Researcher: The target is a MalT-like TPR region domain-containing protein from Merismopedia glauca.

Target sequence: MNGQCYALLMLGFIHLWQDDYPRAISYFQDTLSQAKLYRYKHHMAISLAQLSYIYSGTDRIDLAQKLAKQALAVARKTDNAFFQLHH

Starting nanobody, numbered sequentially along the chain: EVQLQASGGGLVQAGGSLRLSCAASRSISDSLDSGWYRQAPGKQRELVASIFEAGLIVYPDSVKGRFAISRDNAENTVYLQMNSLKPEDTAVYYCNTEDDDLEEFWGQGTQVTVSS

Modelled complex:
């Protein structure tokens, strides 16, 4: 359900703010999984972006860039669907 | 554009196994994700498995532990290994991929029938 996806996202942020990166990653991955299962594009884009942010502070810069590109692609798809609907 | 060809369906007894293949006409390594969906008569299409470019794999609880998705980027092919099949798994199975612009491409369905 959308409420569970939101709760997982918030747990990701809580652990991120506590500098608990392994748990933050786990929660953002759970968010992404739920967002994919239920096709919640907004939560998908947010979770990809947060995973990108975490990896950008590590030696995994290539992964961070890939995740950011994917987050942007999801966000643009949502905007295109909204734009087409209103025109 | 990506063209997808699904194969490997068939009739199998409960408890048996099948392997589905989805061959893509070009590279799928830079797509957001690739996956398998299924649709039984009179039911909505549901996600069965998805694999993201970065390696995250997603399964619903109904198949977790029984199904395994994998990807061979050199062969542009996505596989679904289905074990411990149940009559409830009977459906037409479709593979898909989402490209750089998140346009969805779908393969033709392949029928999986699990007899009790």
């Amino acid at each position: 359900m959308n409420g569970q996806c939101y709760a997982l996202l918030m747990l990701g942020f809580i652990h991120l703010w506590q500098d608990d990166y392994p748990r933050a990653i786990s929660y953002f991955q759970d968010t992404l999984s739920q967002a994919k299962l239920y096709r919640y594009k907004h939560h998908m884009a947010i979770s990809l972006a947060q995973l990108s942010y975490i990896y950008s502070g590590t030696d995994r810069i290539d992964l961070a860039q890939k995740l950011a590109k994917q987050a942007l692609a999801v966000a643009r798809k949502t905007d295109n669907a909204f734009f087409q609907l209103h025109h | 554009e990506v063209q997808l060809q699904a194969s490997g369906g068939g009739l199998v007894q409960a408890g048996g196994s099948l392997r589905l293949s989805c061959a893509a006409s070009r590279s799928i390594s830079d797509s957001l994700d690739s996956g398998w969906y299924r649709q039984a008569p009179g039911k909505q299409r549901e996600l069965v498995a998805s694999i993201f470019e970065a390696g995250l794999i997603v399964y619903p609880d109904s198949v977790k532990g029984r199904f395994a998705i994998s990807r061979d980027n050199a062969e542009n092919t996505v596989y679904l290994q289905m074990n411990s099949l149940k009559p409830e798994d009977t459906a037409v199975y479709y593979c898909n991929t989402e490209d750089d612009d998140l346009e969805e491409f779908w393969g033709q369905g392949t029928q999986v029938t699990v007899s009790s």

Modeller: All structures and binding effects here are predictions, and none of these binders has been made or tested.

Researcher: The first trial combines Val58Ile, Asp100Asn and Leu102Asp in the binder. Val58 in CDR2 rests on the target's Ser33 and Leu37. In CDR3, Asp100 grazes its Ala73, and Leu102 lies against its Ala73, Val74 and Lys77. What happens?

Modeller: The set is predicted to improve binding and becomes the template, our running best. The pose shifts: Ile58 meets the target's Gln29, Leu32 and Ser33, Asn100 stays peripheral, and Asp102 forms a salt bridge with its Lys41. That charge pairing may help, but this trial cannot divide the credit.

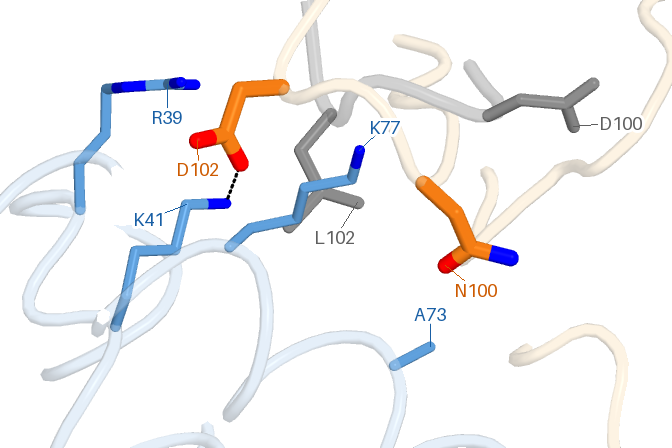
Leu102Asp and Asp100Asn near the target's Arg39, Lys41, Ala73 and Lys77, with the old binder overlaid on the new pose, old side chains gray, new ones orange and target residues blue. Throughout, dashed lines are the polar contacts of just the one model drawn; the text counts only contacts that most of the models share.

Researcher: What about Asp33Glu, Phe52Ile and Glu98Tyr? Asp33 in CDR1 pairs with the target's Lys36, Phe52 in CDR2 covers its Leu32 and Leu48, and Glu98 in CDR3 bridges to its Lys36, Arg39 and Lys41.

Modeller: Together they are predicted to impair binding severely, and no reliable pose emerges. Removing an acid from a basic cluster and a ring from a hydrophobic patch could both be costly.

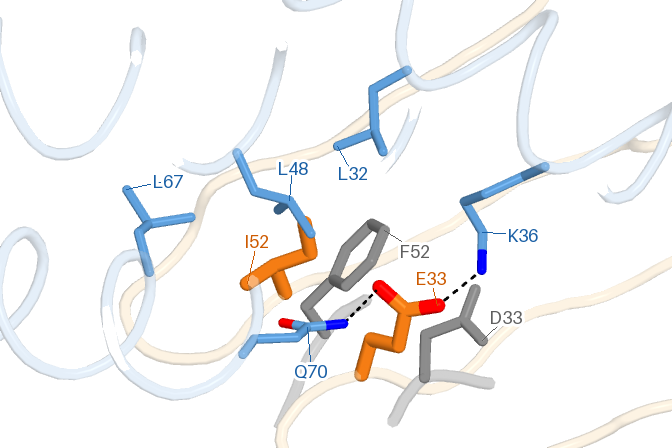
Phe52Ile and Asp33Glu with the target's Leu32, Lys36, Leu48, Leu67 and Gln70.

Researcher: And Asp102Leu alone, restoring the starting residue where aspartate pairs with the target's Lys41?

Modeller: That reversal is predicted to impair binding, so Asp102 stays. Leucine lies against the target's Lys41 and Lys77 and makes a backbone hydrogen bond to its Arg39, but the salt bridge is gone. With this mutation isolated, the likely lesson is that these basic surroundings favor a negative charge.

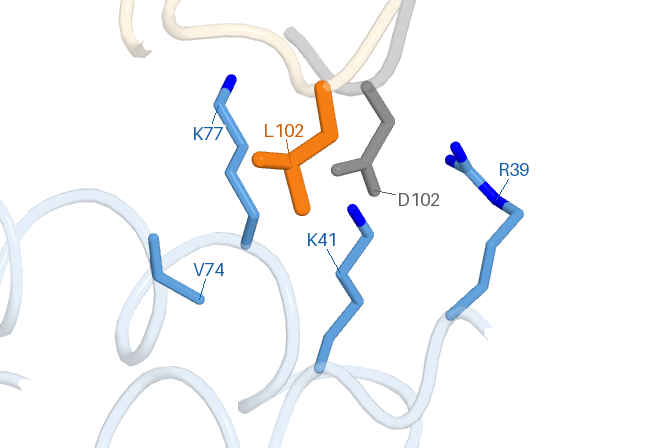
Asp102Leu among the target's Arg39, Lys41, Val74 and Lys77.

Researcher: Next are Phe52Ser and Asp101Tyr. Phe52 sits on the target's Leu32 and Leu48, while Asp101 in CDR3 forms a salt bridge with its Lys77.

Modeller: The pair is predicted to impair binding greatly, leaving no trustworthy pose. Serine is probably too small and polar to cover the leucines, and tyrosine lacks the charge that complements lysine. Either could be responsible.

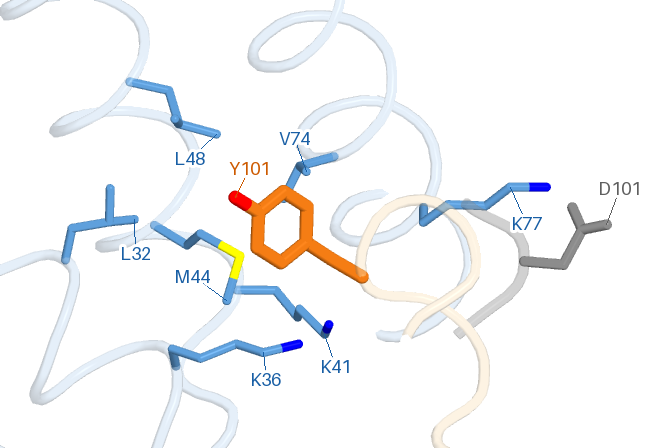
Asp101Tyr near the target's Lys41, Val74 and Lys77, with the variant laid onto the template's pose.

Researcher: How do Phe52Trp, Leu56Ile and Asp102Tyr fare? Phe52 contacts those same leucines, Leu56 in CDR2 touches the target's Leu67, and Asp102 pairs with its Lys41.

Modeller: They are predicted to impair binding sharply. Trp52 additionally reaches the target's Lys36 and Met44, while Ile56 only skims its Leu32 and Leu67. Tyr102 hydrogen-bonds to the backbone of its Ala73 and Val74. The gains apparently fail to offset the lost salt bridge and weaker packing elsewhere, including at the binder's framework residues Tyr37 and Leu47.

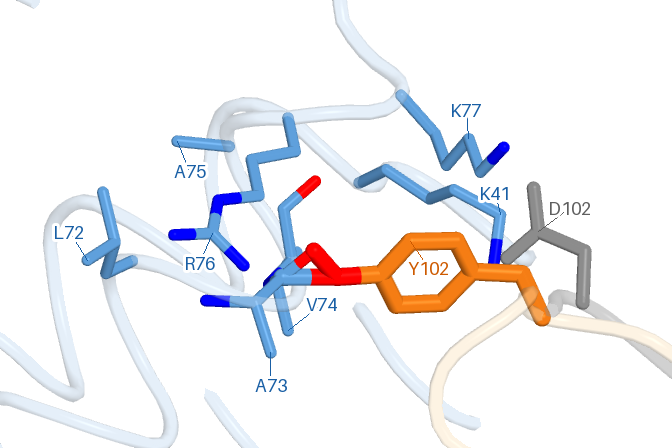
Asp102Tyr beside the target's Lys41, Ala73, Val74 and Lys77.

Researcher: Suppose we take Asn100Asp with Asp102Phe. Asn100 brushes the target's Ala73 and Lys77, and Asp102 has its bridge to Lys41.

Modeller: This too is predicted to impair binding heavily. Asp100 makes a backbone hydrogen bond to the target's Lys77, and Phe102 rests on its Lys41, Val74 and Lys77. The binder's Glu98 also loses its bridge to the target's Lys36. An acid two positions away seems no substitute for Asp102.

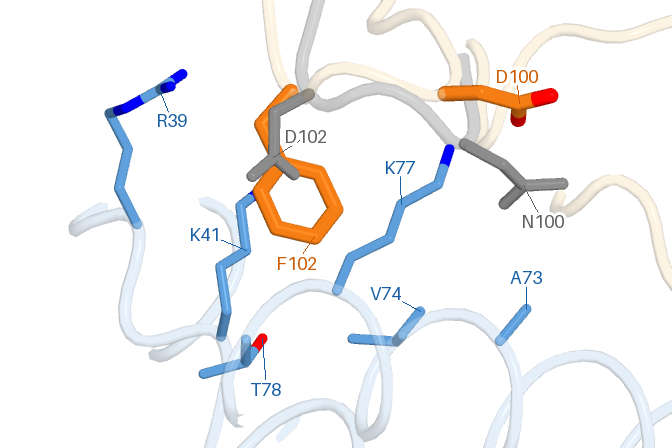
Asp102Phe and Asn100Asp with the target's Arg39, Lys41, Ala73, Val74 and Lys77.

Researcher: Consider Leu56Lys, Asp102Asn and Glu104Gln. Leu56 touches the target's Leu67, Asp102 pairs with its Lys41, and Glu104 in CDR3 pairs with its Arg39.

Modeller: The combination is predicted to impair binding drastically, with no dependable pose. The amides keep roughly the acids' shapes but cannot form salt bridges, and lysine brings charge to a hydrophobic spot. Their separate costs are unknown.

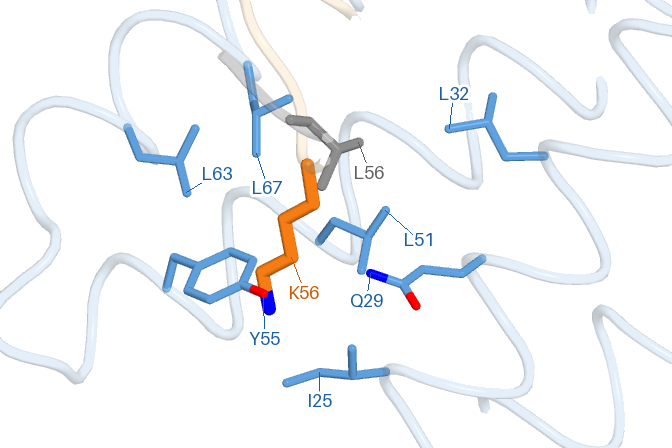
Leu56Lys near the target's Leu32, Leu51, Tyr55, Leu63 and Leu67, with the variant laid onto the template's pose.

Researcher: What of Ile58Arg and Glu98Asp? Ile58 fits against the target's Gln29, Leu32 and Ser33, and Glu98 reaches its Lys36, Arg39 and Lys41.

Modeller: These are predicted to impair binding badly, and the binder's placement becomes uncertain. Arginine may be too long and polar for the isoleucine's site, while aspartate keeps its charge but may fall short of the basic cluster.

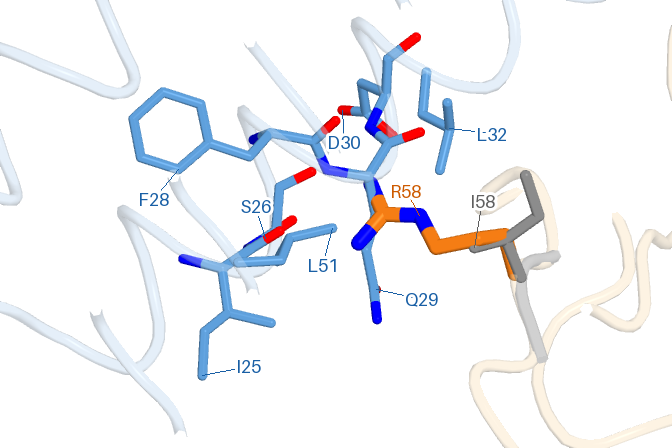
Ile58Arg near the target's Gln29, Asp30 and Leu32, with the variant laid onto the template's pose.

Researcher: Then comes Glu53Gln by itself, in CDR2, where glutamate has only slight contact with the target's Gln70.

Modeller: It is predicted to impair binding. Gln53 sits more closely against Gln70, but the binder's Leu32 loses its backbone hydrogen bond to that residue and its contact with the target's Val74. The binder's Phe52 also moves off the target's Leu48. The cost may be indirect, arising from these rearranged neighbors.

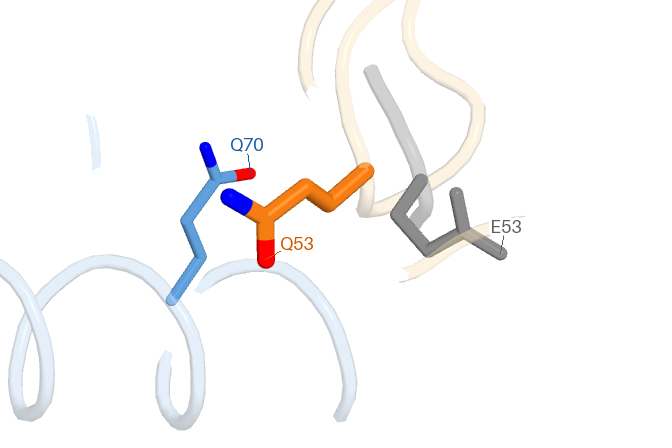
Glu53Gln beside the target's Gln70.

Researcher: How about Asn96Tyr and Glu104Gln, both in CDR3? Asn96 hardly meets the target's Lys36, whereas Glu104 lies along its Arg39 in a salt bridge.

Modeller: This pairing is predicted to impair binding by a wide margin. Tyr96 does settle against Lys36, but Gln104 scarcely reaches Arg39, and the binder's Tyr37, Leu47 and Ile58 lose some packing. The missing charge is a plausible cause, though the added bulk could also displace the binder.

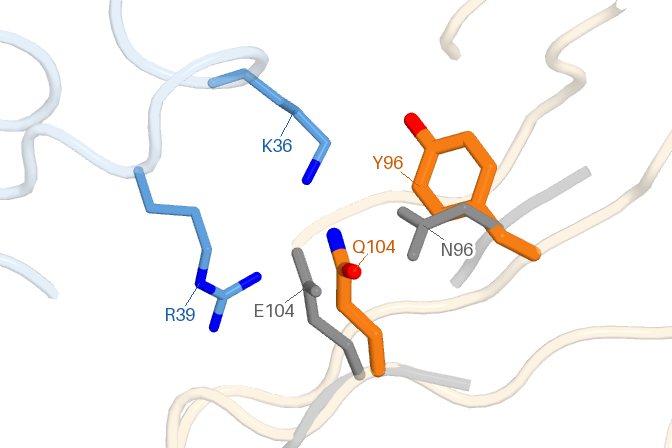
Glu104Gln and Asn96Tyr with the target's Lys36 and Arg39.

Researcher: And Ile58Tyr alone, at the contact with the target's Gln29, Leu32 and Ser33?

Modeller: That single mutation is predicted to impair binding severely, and no convincing pose is found. Valine and isoleucine both fit here, while neither tyrosine nor the earlier arginine variant gives a reliable complex, suggesting room for only a compact side chain.

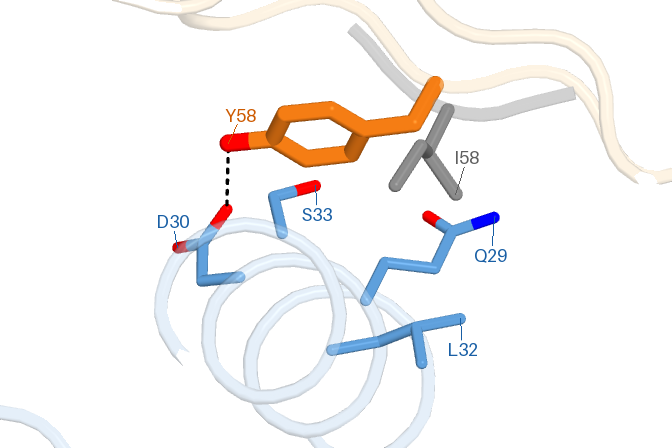
Ile58Tyr against the target's Gln29, Asp30, Leu32 and Ser33.

Researcher: What if Leu56Lys comes with Asp102Ala? The template has Leu56 on the target's Leu67 and Asp102 paired with its Lys41.

Modeller: The two are predicted to impair binding. In a shifted pose, Lys56 forms a salt bridge with the target's Asp30 and hydrogen-bonds to its Ser26, while Ala102 nestles against its Ala73, Val74 and Lys77. The new bridge seemingly cannot repay the loss of the original contacts, so the template stands.

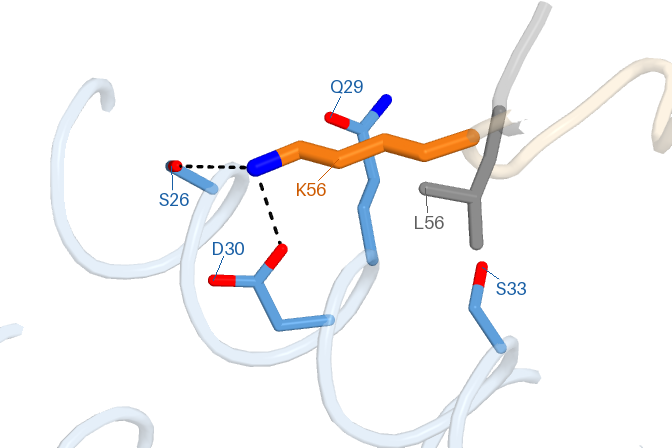
Leu56Lys with the target's Ser26, Gln29, Asp30 and Ser33, with the old binder laid onto the new pose.

Researcher: In CDR1 we have Leu32Phe and Asp33Ser. The binder's Leu32 touches the target's Gln70 and Val74, with a backbone hydrogen bond to Gln70. Asp33 forms a salt bridge with its Lys36.

Modeller: This pair is predicted to improve binding, and both mutations enter the template. Phe32 keeps the leucine's contacts and adds the target's Met44, while Ser33 hydrogen-bonds to Lys36. The ring may fill the hydrophobic space better, with serine preserving a polar partner for the lysine, though neither effect is isolated.

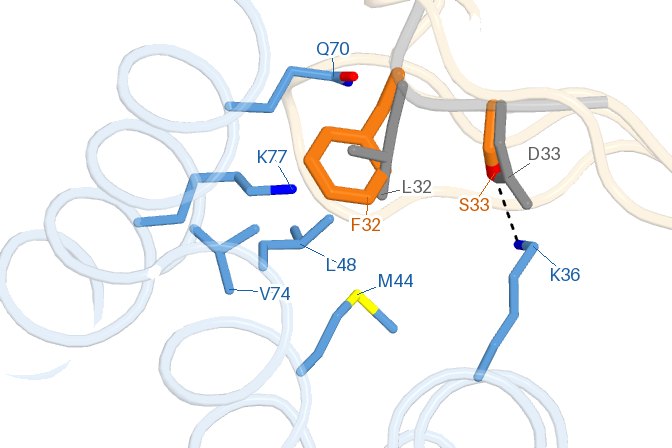
Leu32Phe and Asp33Ser with the target's Lys36, Met44, Gln70 and Val74.

Researcher: What does Ser50Gly do? In this template, Ser50 in CDR2 presses against the target's Lys36.

Modeller: Removing that side chain is predicted to improve binding, so Gly50 is kept. Glycine makes little contact with Lys36, which now meets the binder's Leu47. The binder's Glu98 also trades its bridge to Lys36 for one to the target's Arg39. Extra room may let the lysine and its neighbors settle more comfortably.

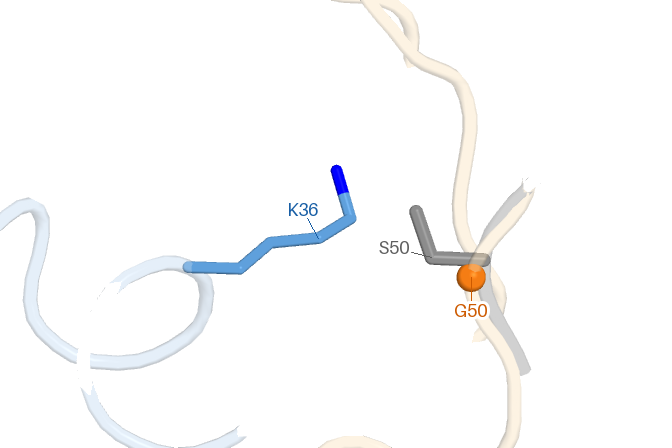
Ser50Gly next to the target's Lys36.

Researcher: Now take Leu56Tyr and Asn100Tyr. Leu56 contacts the target's Leu67, and Asn100 currently makes a backbone hydrogen bond to its Lys77.

Modeller: The tyrosines are predicted to improve binding and are carried forward. Tyr56 spreads across the target's Leu32, Leu51, Leu63 and Leu67 and hydrogen-bonds to its Gln29 and Tyr55. Tyr100 rests on its Ala73 and hydrogen-bonds to its Gln70. Tyrosine offers a hydrophobic ring with a polar tip, which appears to suit both sites, but the credit belongs to the pair.

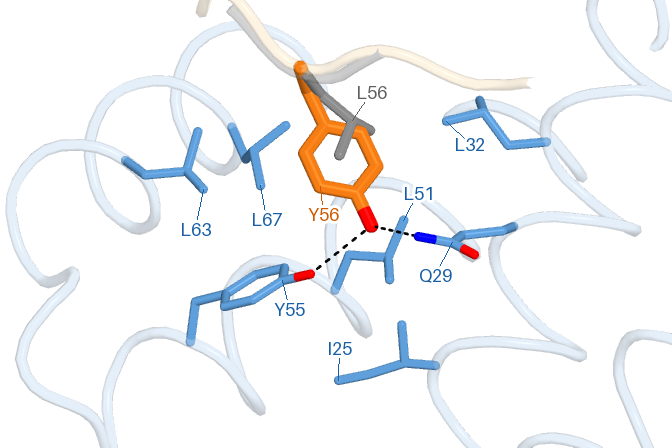
Leu56Tyr among the target's Gln29, Leu32, Leu51, Tyr55, Leu63 and Leu67.

Researcher: And Asp101Glu, given that Asp101 now only grazes the target's Lys77?

Modeller: It is predicted to leave binding essentially unchanged, so Asp101 remains. The longer glutamate does form a salt bridge with Lys77. The contacts don't explain why that brings no clear gain.

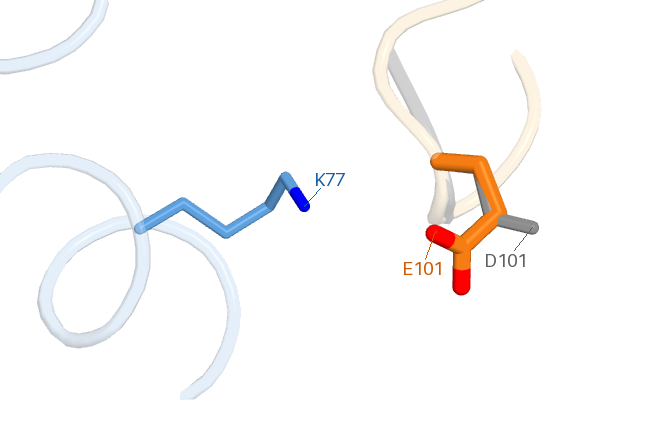
Asp101Glu beside the target's Lys77.

Researcher: What about Ala54Tyr with Asp102Ile? Ala54 in CDR2 sits against the target's Lys66 and Leu67, with a backbone hydrogen bond to its Gln70. Asp102 now bridges to both its Arg39 and Lys41.

Modeller: They are predicted to impair binding greatly. Tyr54 touches Lys66 and Gln70 but loses Leu67 and the hydrogen bond, and the binder's Tyr56 loses its bond to the target's Tyr55. Ile102 keeps a backbone bond to Arg39 but no salt bridges. Crowding in CDR2 may compound the loss of charge.

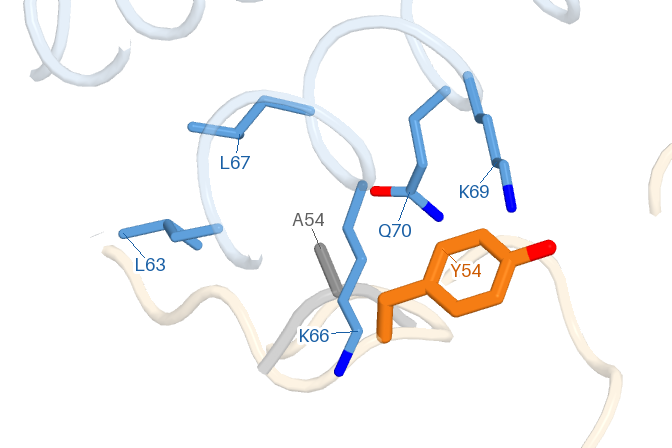
Ala54Tyr near the target's Leu63, Lys66, Leu67 and Gln70.

Researcher: How do Phe32Leu and Glu53Ser compare? Phe32 contacts the target's Met44, Gln70 and Val74, and both Phe32 and Glu53 make backbone hydrogen bonds to Gln70.

Modeller: This combination is predicted to impair binding strongly. Yet Leu32 keeps the ring's partners and adds the target's Lys41, and Ser53 hydrogen-bonds to Gln70. The contacts offer no clear explanation, and neither mutation can be singled out.

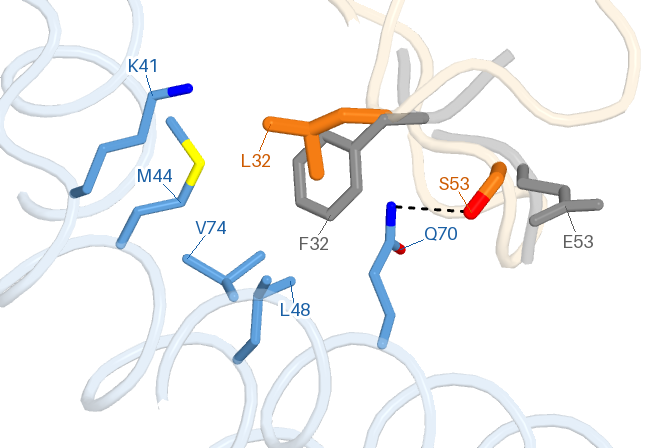
Phe32Leu and Glu53Ser with the target's Lys41, Met44, Leu48, Gln70 and Val74.

Researcher: Which design is best overall?

Modeller: It carries Leu32Phe, Asp33Ser, Ser50Gly, Leu56Tyr, Val58Ile, Asp100Tyr and Leu102Asp. It is predicted to improve binding greatly over the start, with a confidently modelled interface.

Final sequence: EVQLQASGGGLVQAGGSLRLSCAASRSISDSFSSGWYRQAPGKQRELVAGIFEAGYIIYPDSVKGRFAISRDNAENTVYLQMNSLKPEDTAVYYCNTEDYDDEEFWGQGTQVTVSS

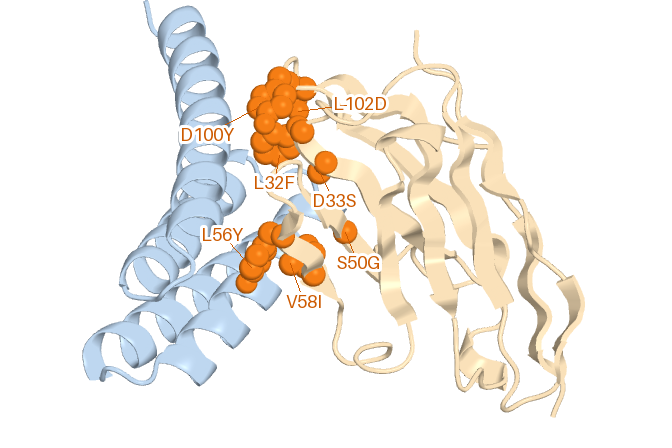
The final complex, with the target pale blue, the binder pale orange and side chains that differ from the start as orange spheres.

Researcher: So what does this target want from a binder?

Modeller: The predictions favor acids facing its basic patch and aromatic rings on its hydrophobic helical surface. The binder's Glu98, Asp102 and Glu104 engage the target's Arg39 and Lys41, with the clearest evidence for Asp102. The binder's Phe32 covers the target's Met44 and Val74, Phe52 its Leu32 and Leu48, and Tyr56 the leucines near its Tyr55. The target's Gln70 takes hydrogen bonds from Tyr100 and from the binder's backbone at positions 32, 53 and 54.

Elsewhere, the predictions favor compact side chains on the binder: Ser33 and Gly50 beside the target's Lys36, alanine at 54 and isoleucine at 58. They argue against neutralizing the CDR3 acids, replacing Phe52 or Glu53, placing lysine at 56, or adding bulk at 54 or 58, although much of that evidence comes from combined mutations.